Client: The target is a CENP-V/GFA domain-containing protein from Microbulbifer.

Target sequence: MKPLLGGCACGQVRYECTEGPLVQFICHCRDCQHTSGGAFMAFIFVPRDRLTYLSGSLHHYDVRAESGRELRRQFCSACGSPISAYWPGAPMVELLTVASLDDQSIFTPSHELWMSRAEDWHPVHPETIKFSEGPDEELVREPVRAYFAAREK

Starting binder: GMTKKQLIKEVLKELKEKAKELGISEEDEEADNLFWDIKQIEKMADEAGDDDDDVDFLESKEEIRAWREWKLKQIKKVAKKLKQ

Co-folded model of the target and the binder:
């Protein structure tokens, strides 16, 4: 399998992930709107120990998500491109923004979250399963649990 | 065997000892992400009940072991950076 490659707009931050995506979502919550600067954020989850930052520096912004969980959002220290986020409630998982991927065509979202915050001026993805707010926790936990179980055999 | 909470606490002790052994301080900017993770996991483990089901942030012993291995590698990487 070809690794996932990506980075920021200015090219200083570069990353490589040898596995994933584990989860592929679109989220309309206000935090994701602020982070993306648009109507939603598209993101994938990857196993953190398979993700390597190859160059550049990340600054962070620590925030409490609408779900109530603490998370650390990361962006290029030079150009401000949002790159990733992680949170202690899922410590082996990192969020990567789809906009940061070199090849965004791999993105096939399964679910759209926080439809209660979706803006009417932007159409929703026709094939996603819709959630009014955050996902059932099992939607994230089951793929992660299955991945690590398979990895240890 | 150990419960998940007991295993996490043993891992946290090991990680802190390794960081100290390699001369990494919580004040080092290069270690900020590392210690943020450690402190958050420690807080969640301290607040969790003793039942394995009460530990929901690292759902399996397999995941705990993977986290341990990854953090030990992170510690060594930070230590190498600080020597440069």
């Amino acid at each position: 399998m070809k690794p996932l490659l990506g980075g920021c707009a200015c090219g200083q931050v570069r990353y490589e992930c040898t596995e994933g995506p584990l989860v592929q979502f679109i989220c309309h919550c206000r935090d994701c709107q602020h982070t993306s600067g648009g109507a939603f954020m598209a993101f994938i989850f990857v196993p953190r120990d398979r993700l390597t930052y190859l160059s550049g520096s990340l600054h962070h912004y620590d925030v409490r998500a609408e779900s109530g969980r603490e998370l650390r959002r990361q962006f290029c220290s030079a150009c401000g491109s949002p790159i990733s986020a992680y949170w202690p409630g899922a410590p082996m998982v990192e969020l990567l923004t789809v906009a940061s991927l070199d090849d965004q065509s791999i993105f096939t979202p399964s679910h759209e979250l926080w439809m209660s915050r979706a803006e009417d001026w932007h159409p929703v993805h026709p094939e996603t399963i819709k959630f009014s707010e955050g996902p059932d926790e099992e939607l994230v936990r089951e793929p992660v649990r299955a991945y690590f179980a398979a990895r240890e055999k | 065997g150990m419960t998940k909470k007991q295993l996490i606490k043993e891992v946290l002790k090991e990680l802190k000892e390794k960081a100290k052994e390699l001369g990494i301080s919580e004040e080092d900017e290069e270690a900020d992400n590392l210690f943020w993770d450690i402190k958050q996991i420690e807080k969640m483990a301290d607040e969790a009940g003793d039942d394995d089901d009460d530990v929901d942030f690292l759902e399996s012993k397999e995941e705990i072991r993977a986290w341990r291995e990854w953090k030990l590698k992170q510690i060594k990487k930070v230590a190498k950076k600080l020597k440069q």

Consultant: Every structure and every effect on binding discussed here is computed, not measured.

Client: What does Met44→Leu do, in the binder's second helix?

Consultant: Predicted binding is essentially unchanged, so methionine stays. It rests against target Pro88 and Gly89, while leucine reaches only Pro88, suggesting that its Gly89 contact is dispensable.

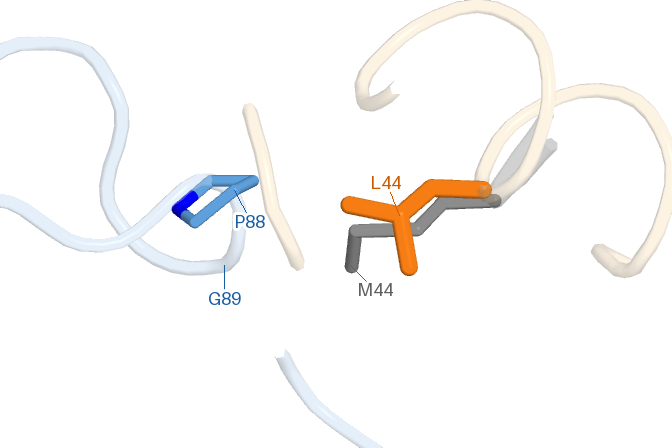
Met44→Leu beside target Pro88 and Gly89, with the old side chain gray, the new one orange and target residues blue. Only one of the repeated predictions is pictured each time, with dashes for its possible hydrogen bonds; a bond that most other predictions lack is treated as absent in the text.

Client: And Ile41→Leu, one turn away?

Consultant: Computed binding holds steady, and the mutation is not kept. Both isomers offer a similar hydrophobic surface to target Pro91.

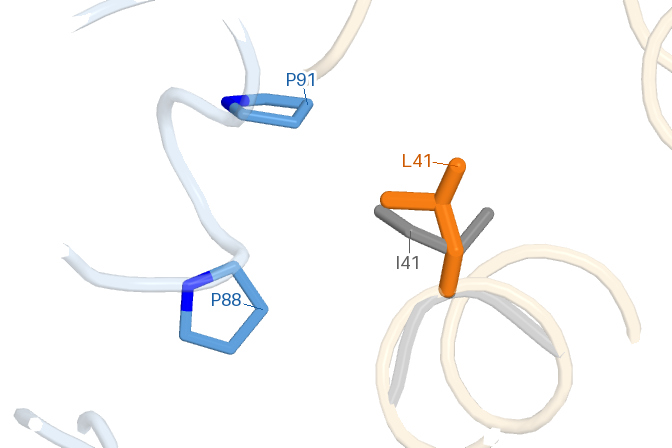
Ile41→Leu near target Pro88 and Pro91.

Client: What about Arg65→Lys in the third helix?

Consultant: Predicted affinity stays level, so arginine remains. Both side chains are positive, and neither consistently touches the target.

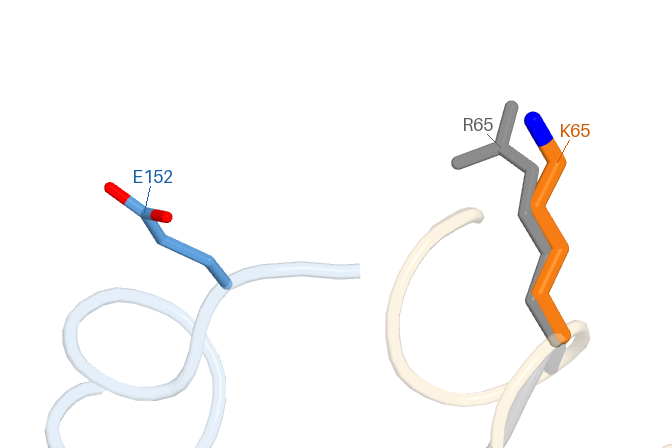
Arg65→Lys, shown with target Glu152.

Client: Leu58→Glu, in the loop between those helices?

Consultant: Computed binding goes down. Leucine covers target Pro91, whereas glutamate, in a shifted pose, lies against target Arg141 and Glu137. Trading hydrophobic contact for a nearby like charge probably outweighs a new backbone hydrogen bond to Arg141.

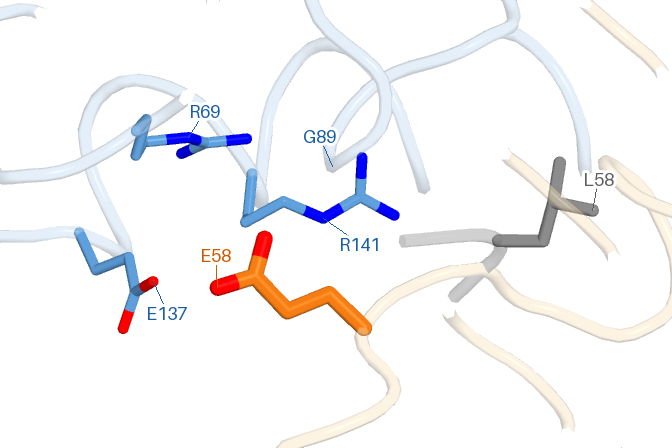
Leu58→Glu near target Glu137 and Arg141, with the old binder overlaid on the new pose.

Client: How does Asp32→Leu/Trp36→Phe/Glu63→Arg fare, spanning both helices?

Consultant: Predicted affinity falls sharply, and the variant cannot be placed reliably. In the working design, Asp32 pairs with target Arg72, Trp36 lies against target Arg72, Tyr86 and Pro88, and Glu63 meets target Met92 and Phe148. Which change matters most is unclear.

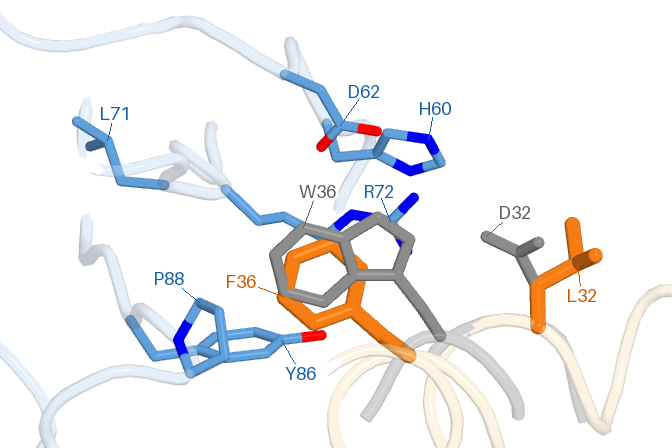
Trp36→Phe/Asp32→Leu overlaid on the earlier pose, near target Arg72, Tyr86 and Pro88.

Client: And Asp37→Phe, in the second helix?

Consultant: It is expected to hurt. The ring contacts target Tyr86, Trp87, Pro88 and Pro91, but aspartate's salt bridge to target Arg48 disappears. That charge pair seems worth more than the added packing.

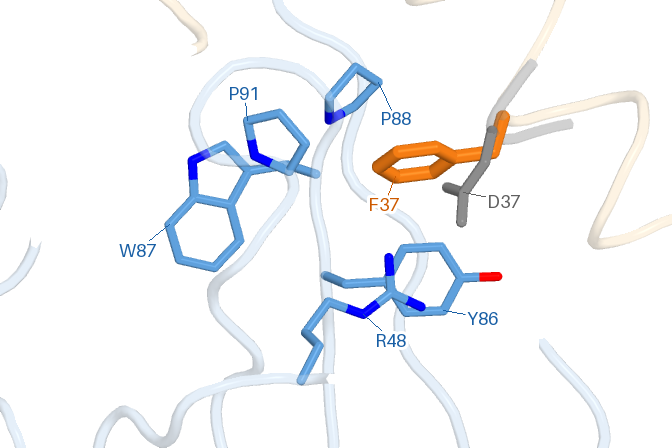
Asp37→Phe among target Arg48, Tyr86, Trp87, Pro88 and Pro91.

Client: What of Trp36→Ile/Asp37→Tyr/Trp70→Glu?

Consultant: Predicted binding is greatly reduced, with no dependable pose. The binder gives up its ring at 36 and its bridge to target Arg48, while an acid replaces the third-helix ring beside target Arg48 and Asp49. Any of these could contribute.

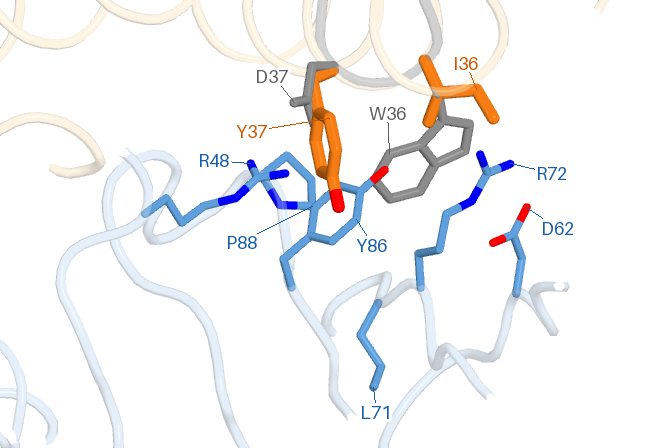
Trp36→Ile/Asp37→Tyr overlaid on the earlier pose, near target Arg48, Arg72 and Tyr86.

Client: Asp37→Lys/Gln40→Asn/Asp56→Ala?

Consultant: Computed binding goes down steeply, leaving the placement uncertain. Lysine would face target Arg48 with a like charge, residue 40 shortens beside target Pro88, and alanine cannot keep the loop's salt bridge from 56 to target Arg141. Repulsion is plausible, but not isolated.

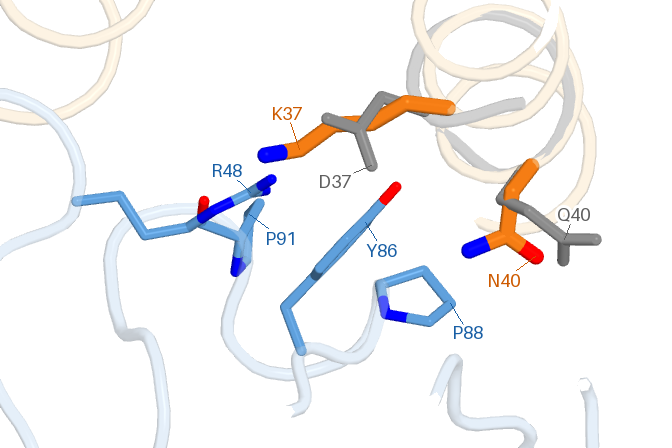
Asp37→Lys/Gln40→Asn overlaid on the earlier pose, near target Arg48 and Pro88.

Client: What does Trp70→Phe do?

Consultant: Predicted affinity rises, and this becomes the working design. Phenylalanine still lies against target Arg48 and Asp49. Binder Asp37 gains a hydrogen bond to target Tyr86, although binder Asp56 loses its bridge to target Arg141. The smaller ring may simply fit better.

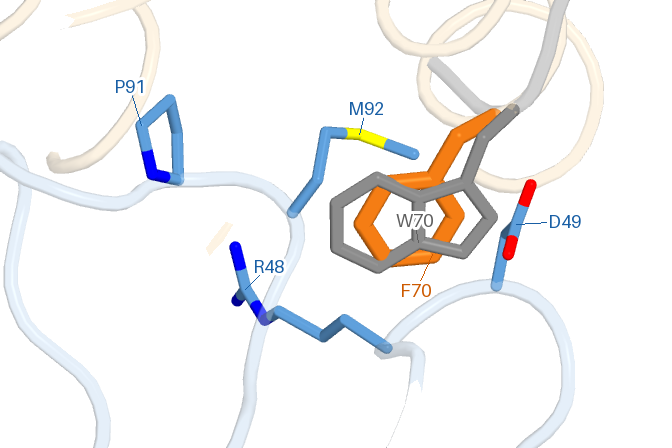
Trp70→Phe beside target Arg48, Asp49 and Met92.

Client: And Asn33→Thr, in the second helix?

Consultant: Predicted binding is about the same, so asparagine stays. It hydrogen-bonds to target Arg72 and Gln74, whereas threonine only grazes the surface, so those bonds apparently add little.

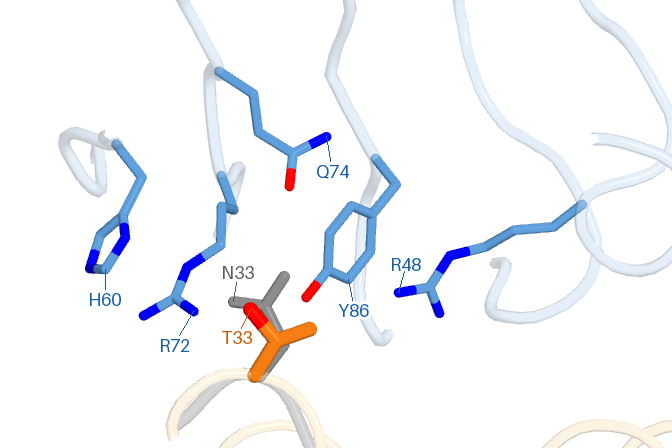
Asn33→Thr near target Arg72, Gln74 and Tyr86.

Client: How about Phe57→Val/Glu59→Met/Glu63→Tyr, in the loop and third helix?

Consultant: The combination is expected to hurt badly. Tyrosine adds packing and hydrogen bonds to the backbone of target Ala90 and Met92. However, valine hardly reaches target Gly89, where phenylalanine rests, and methionine forfeits salt bridges to target Arg141 and Arg145. The loop's losses may dominate.

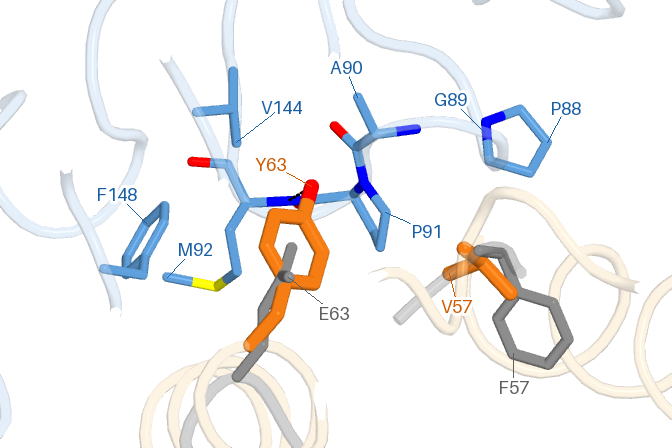
Glu63→Tyr/Phe57→Val with target Gly89, Ala90, Met92 and Phe148.

Client: Phe57→Leu/Leu58→Phe/Lys71→Tyr?

Consultant: Predicted affinity falls. The loop keeps touching target Gly89 and Pro91, and in the third helix tyrosine replaces a like charge near target Arg48 with a hydrogen bond. These contacts do not explain the decline.

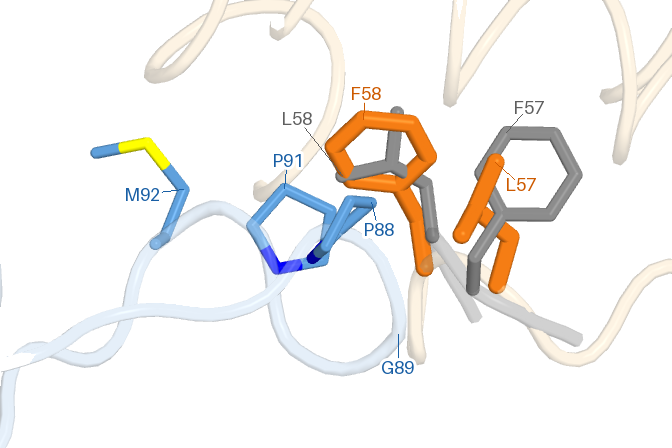
Phe57→Leu/Leu58→Phe beside target Gly89 and Pro91.

Client: And Phe57→Leu/Ala66→Gly/Lys71→Ser?

Consultant: Computed binding goes far down. Leucine still meets target Gly89, but glycine loses alanine's contact with target Phe148 and may loosen the third helix. Serine, replacing the lysine near target Arg48, finds no lasting partner. Phe57→Leu is shared with the previous variant, so it too is suspect.

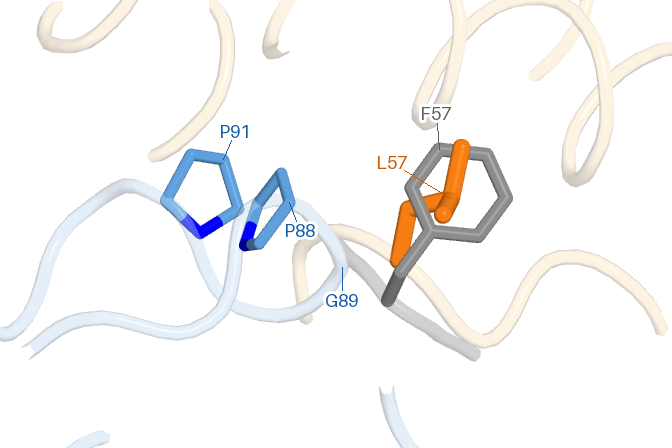
Phe57→Leu near target Pro88, Gly89 and Pro91.

Client: What happens with Asp32→Leu alone?

Consultant: Predicted affinity hardly moves, and aspartate stays. The salt bridge to target Arg72 vanishes, while binder Arg65 gains one with target Glu152, perhaps compensating. This mutation alone therefore seems unlikely to explain the large loss in its earlier combination.

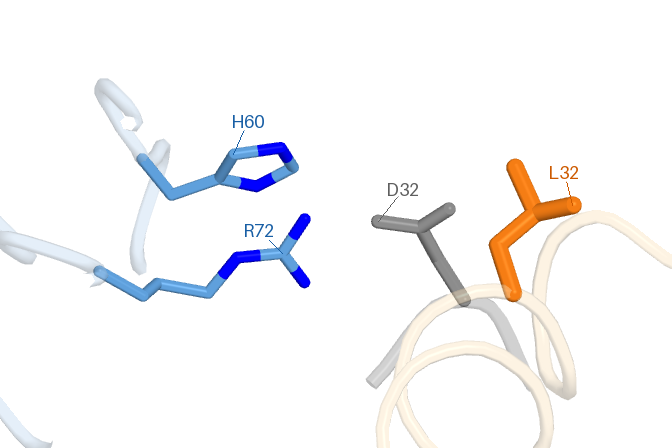
Asp32→Leu near target His60 and Arg72.

Client: What about Gln40→Asn/Met44→Leu/Leu58→Phe?

Consultant: Predicted binding is improved, and all three enter the working design. Residues 40 and 44 still touch target Pro88, and 58 still covers target Pro91. Elsewhere, binder Trp36 gains a hydrogen bond to target Asp62 and contact with target Leu71, and binder Ile41 reaches Pro88. The helix may seat more snugly, though no single mutation can take the credit.

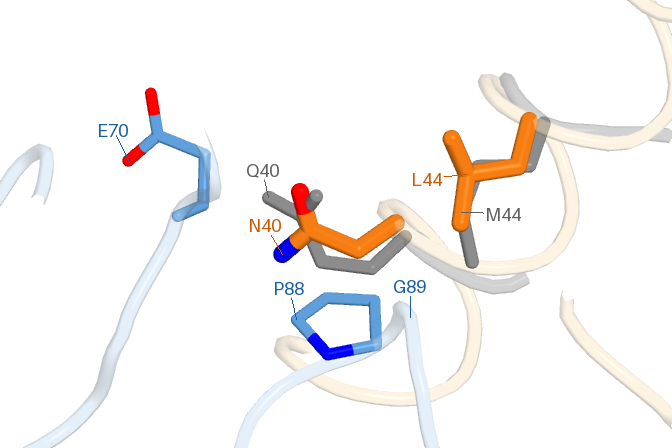
Met44→Leu/Gln40→Asn beside target Glu70, Pro88 and Gly89.

Client: Asn33→Ser?

Consultant: Computed binding is roughly unchanged, so serine is not adopted. Hydrogen bonds to target Arg72 and Tyr86 give way to glancing contact, again suggesting that small polar residues suffice here.

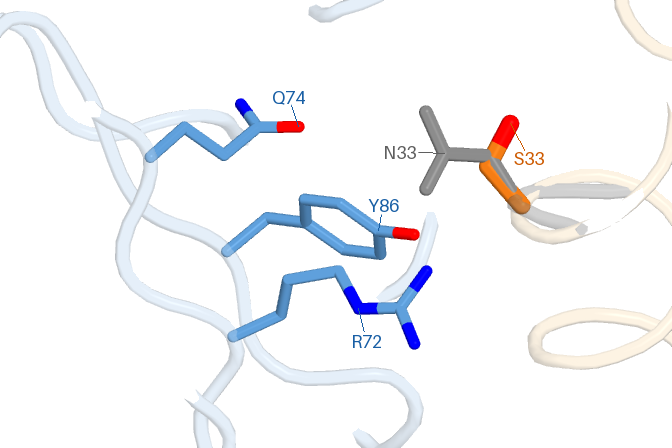
Asn33→Ser near target Arg72, Gln74 and Tyr86.

Client: How does Asn33→Pro/Leu44→Lys/Phe70→Gln do?

Consultant: Predicted affinity falls heavily, and no trustworthy arrangement emerges. Proline could distort the second helix, lysine brings charge to a hydrophobic contact with target Pro88, and glutamine removes the ring against target Arg48, Asp49 and Met92. Their effects cannot be separated.

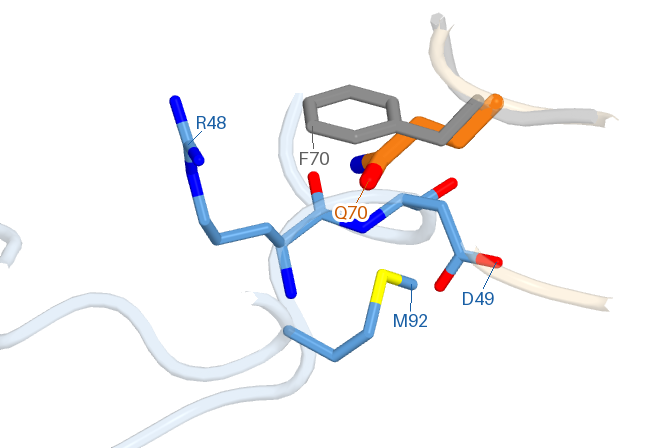
Phe70→Gln overlaid on the earlier pose, near target Arg48, Asp49 and Met92.

Client: And Phe57→Arg/Phe58→Ile/Glu63→Phe?

Consultant: Predicted binding is much reduced. Residue 57 leaves target Gly89 and sits near the like charge of target Arg69, while 58 loses target Pro91. The new ring at 63 adds Pro91 to its contacts with target Met92 and Phe148, but apparently cannot compensate.

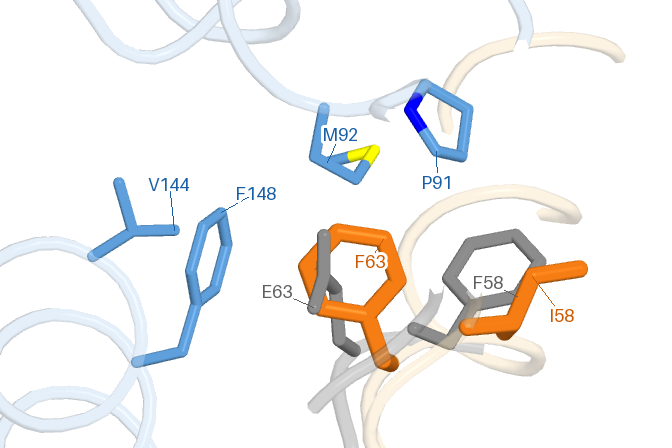
Glu63→Phe/Phe58→Ile with target Pro91, Met92 and Phe148.

Client: What about Asp32→Asn/Trp36→Phe/Lys71→Phe?

Consultant: Computed binding goes down. Asparagine turns the salt bridge with target Arg72 into a hydrogen bond, and residue 71 only brushes target Arg48. Phenylalanine at 36 retains target Arg72, Tyr86 and Pro88 but loses Leu71 and, lacking tryptophan's NH, the bond to Asp62, a possible cause.

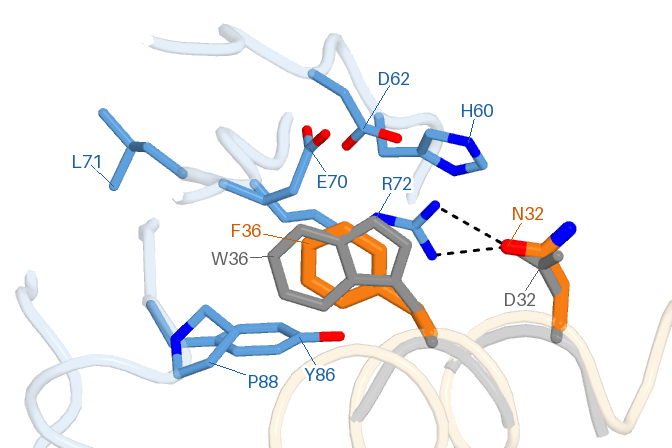
Trp36→Phe/Asp32→Asn among target Asp62, Leu71, Arg72 and Tyr86.

Client: Which design comes out best overall?

Consultant: The one carrying Gln40→Asn/Met44→Leu/Leu58→Phe/Trp70→Phe, with higher predicted affinity than the start and a confidently modelled interface.

Final binder: GMTKKQLIKEVLKELKEKAKELGISEEDEEADNLFWDIKNIEKLADEAGDDDDDVDFFESKEEIRAWREFKLKQIKKVAKKLKQ

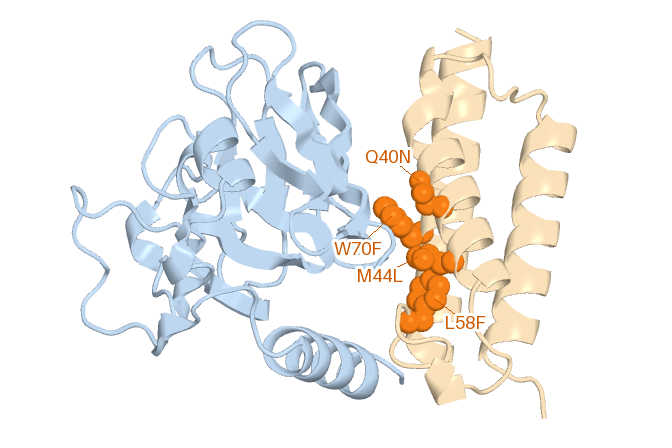
The final complex, with the target pale blue, the binder pale orange and side chains that differ from the start as orange spheres.

Client: So what does this target want from a binder?

Consultant: The predictions favor largely hydrophobic cover over the target's loop from Pro88 to Met92, supplied by binder Ile41, Leu44, Phe57, Phe58 and Trp67, with Asn40 alongside. They favor phenylalanine over tryptophan at binder position 70, and probably tryptophan at 36, although that position changes only in combinations. Acids appear to suit the target's arginines: binder Asp37 for Arg48 and, less certainly, binder Glu59 for Arg141 and Arg145. Binder Glu63 and Ala66 rest against target Phe148.

Binder positions 32 and 33 tolerate losing their polar bonds, and 41, 44 and 65 accept conservative swaps. The predictions argue against an acid at 58 or trading Asp37 for bulk. More tentatively, they discourage replacing Phe57 or Glu63, or putting proline or glycine into the contacting helices. Extra contacts alone are no assurance of better predicted binding.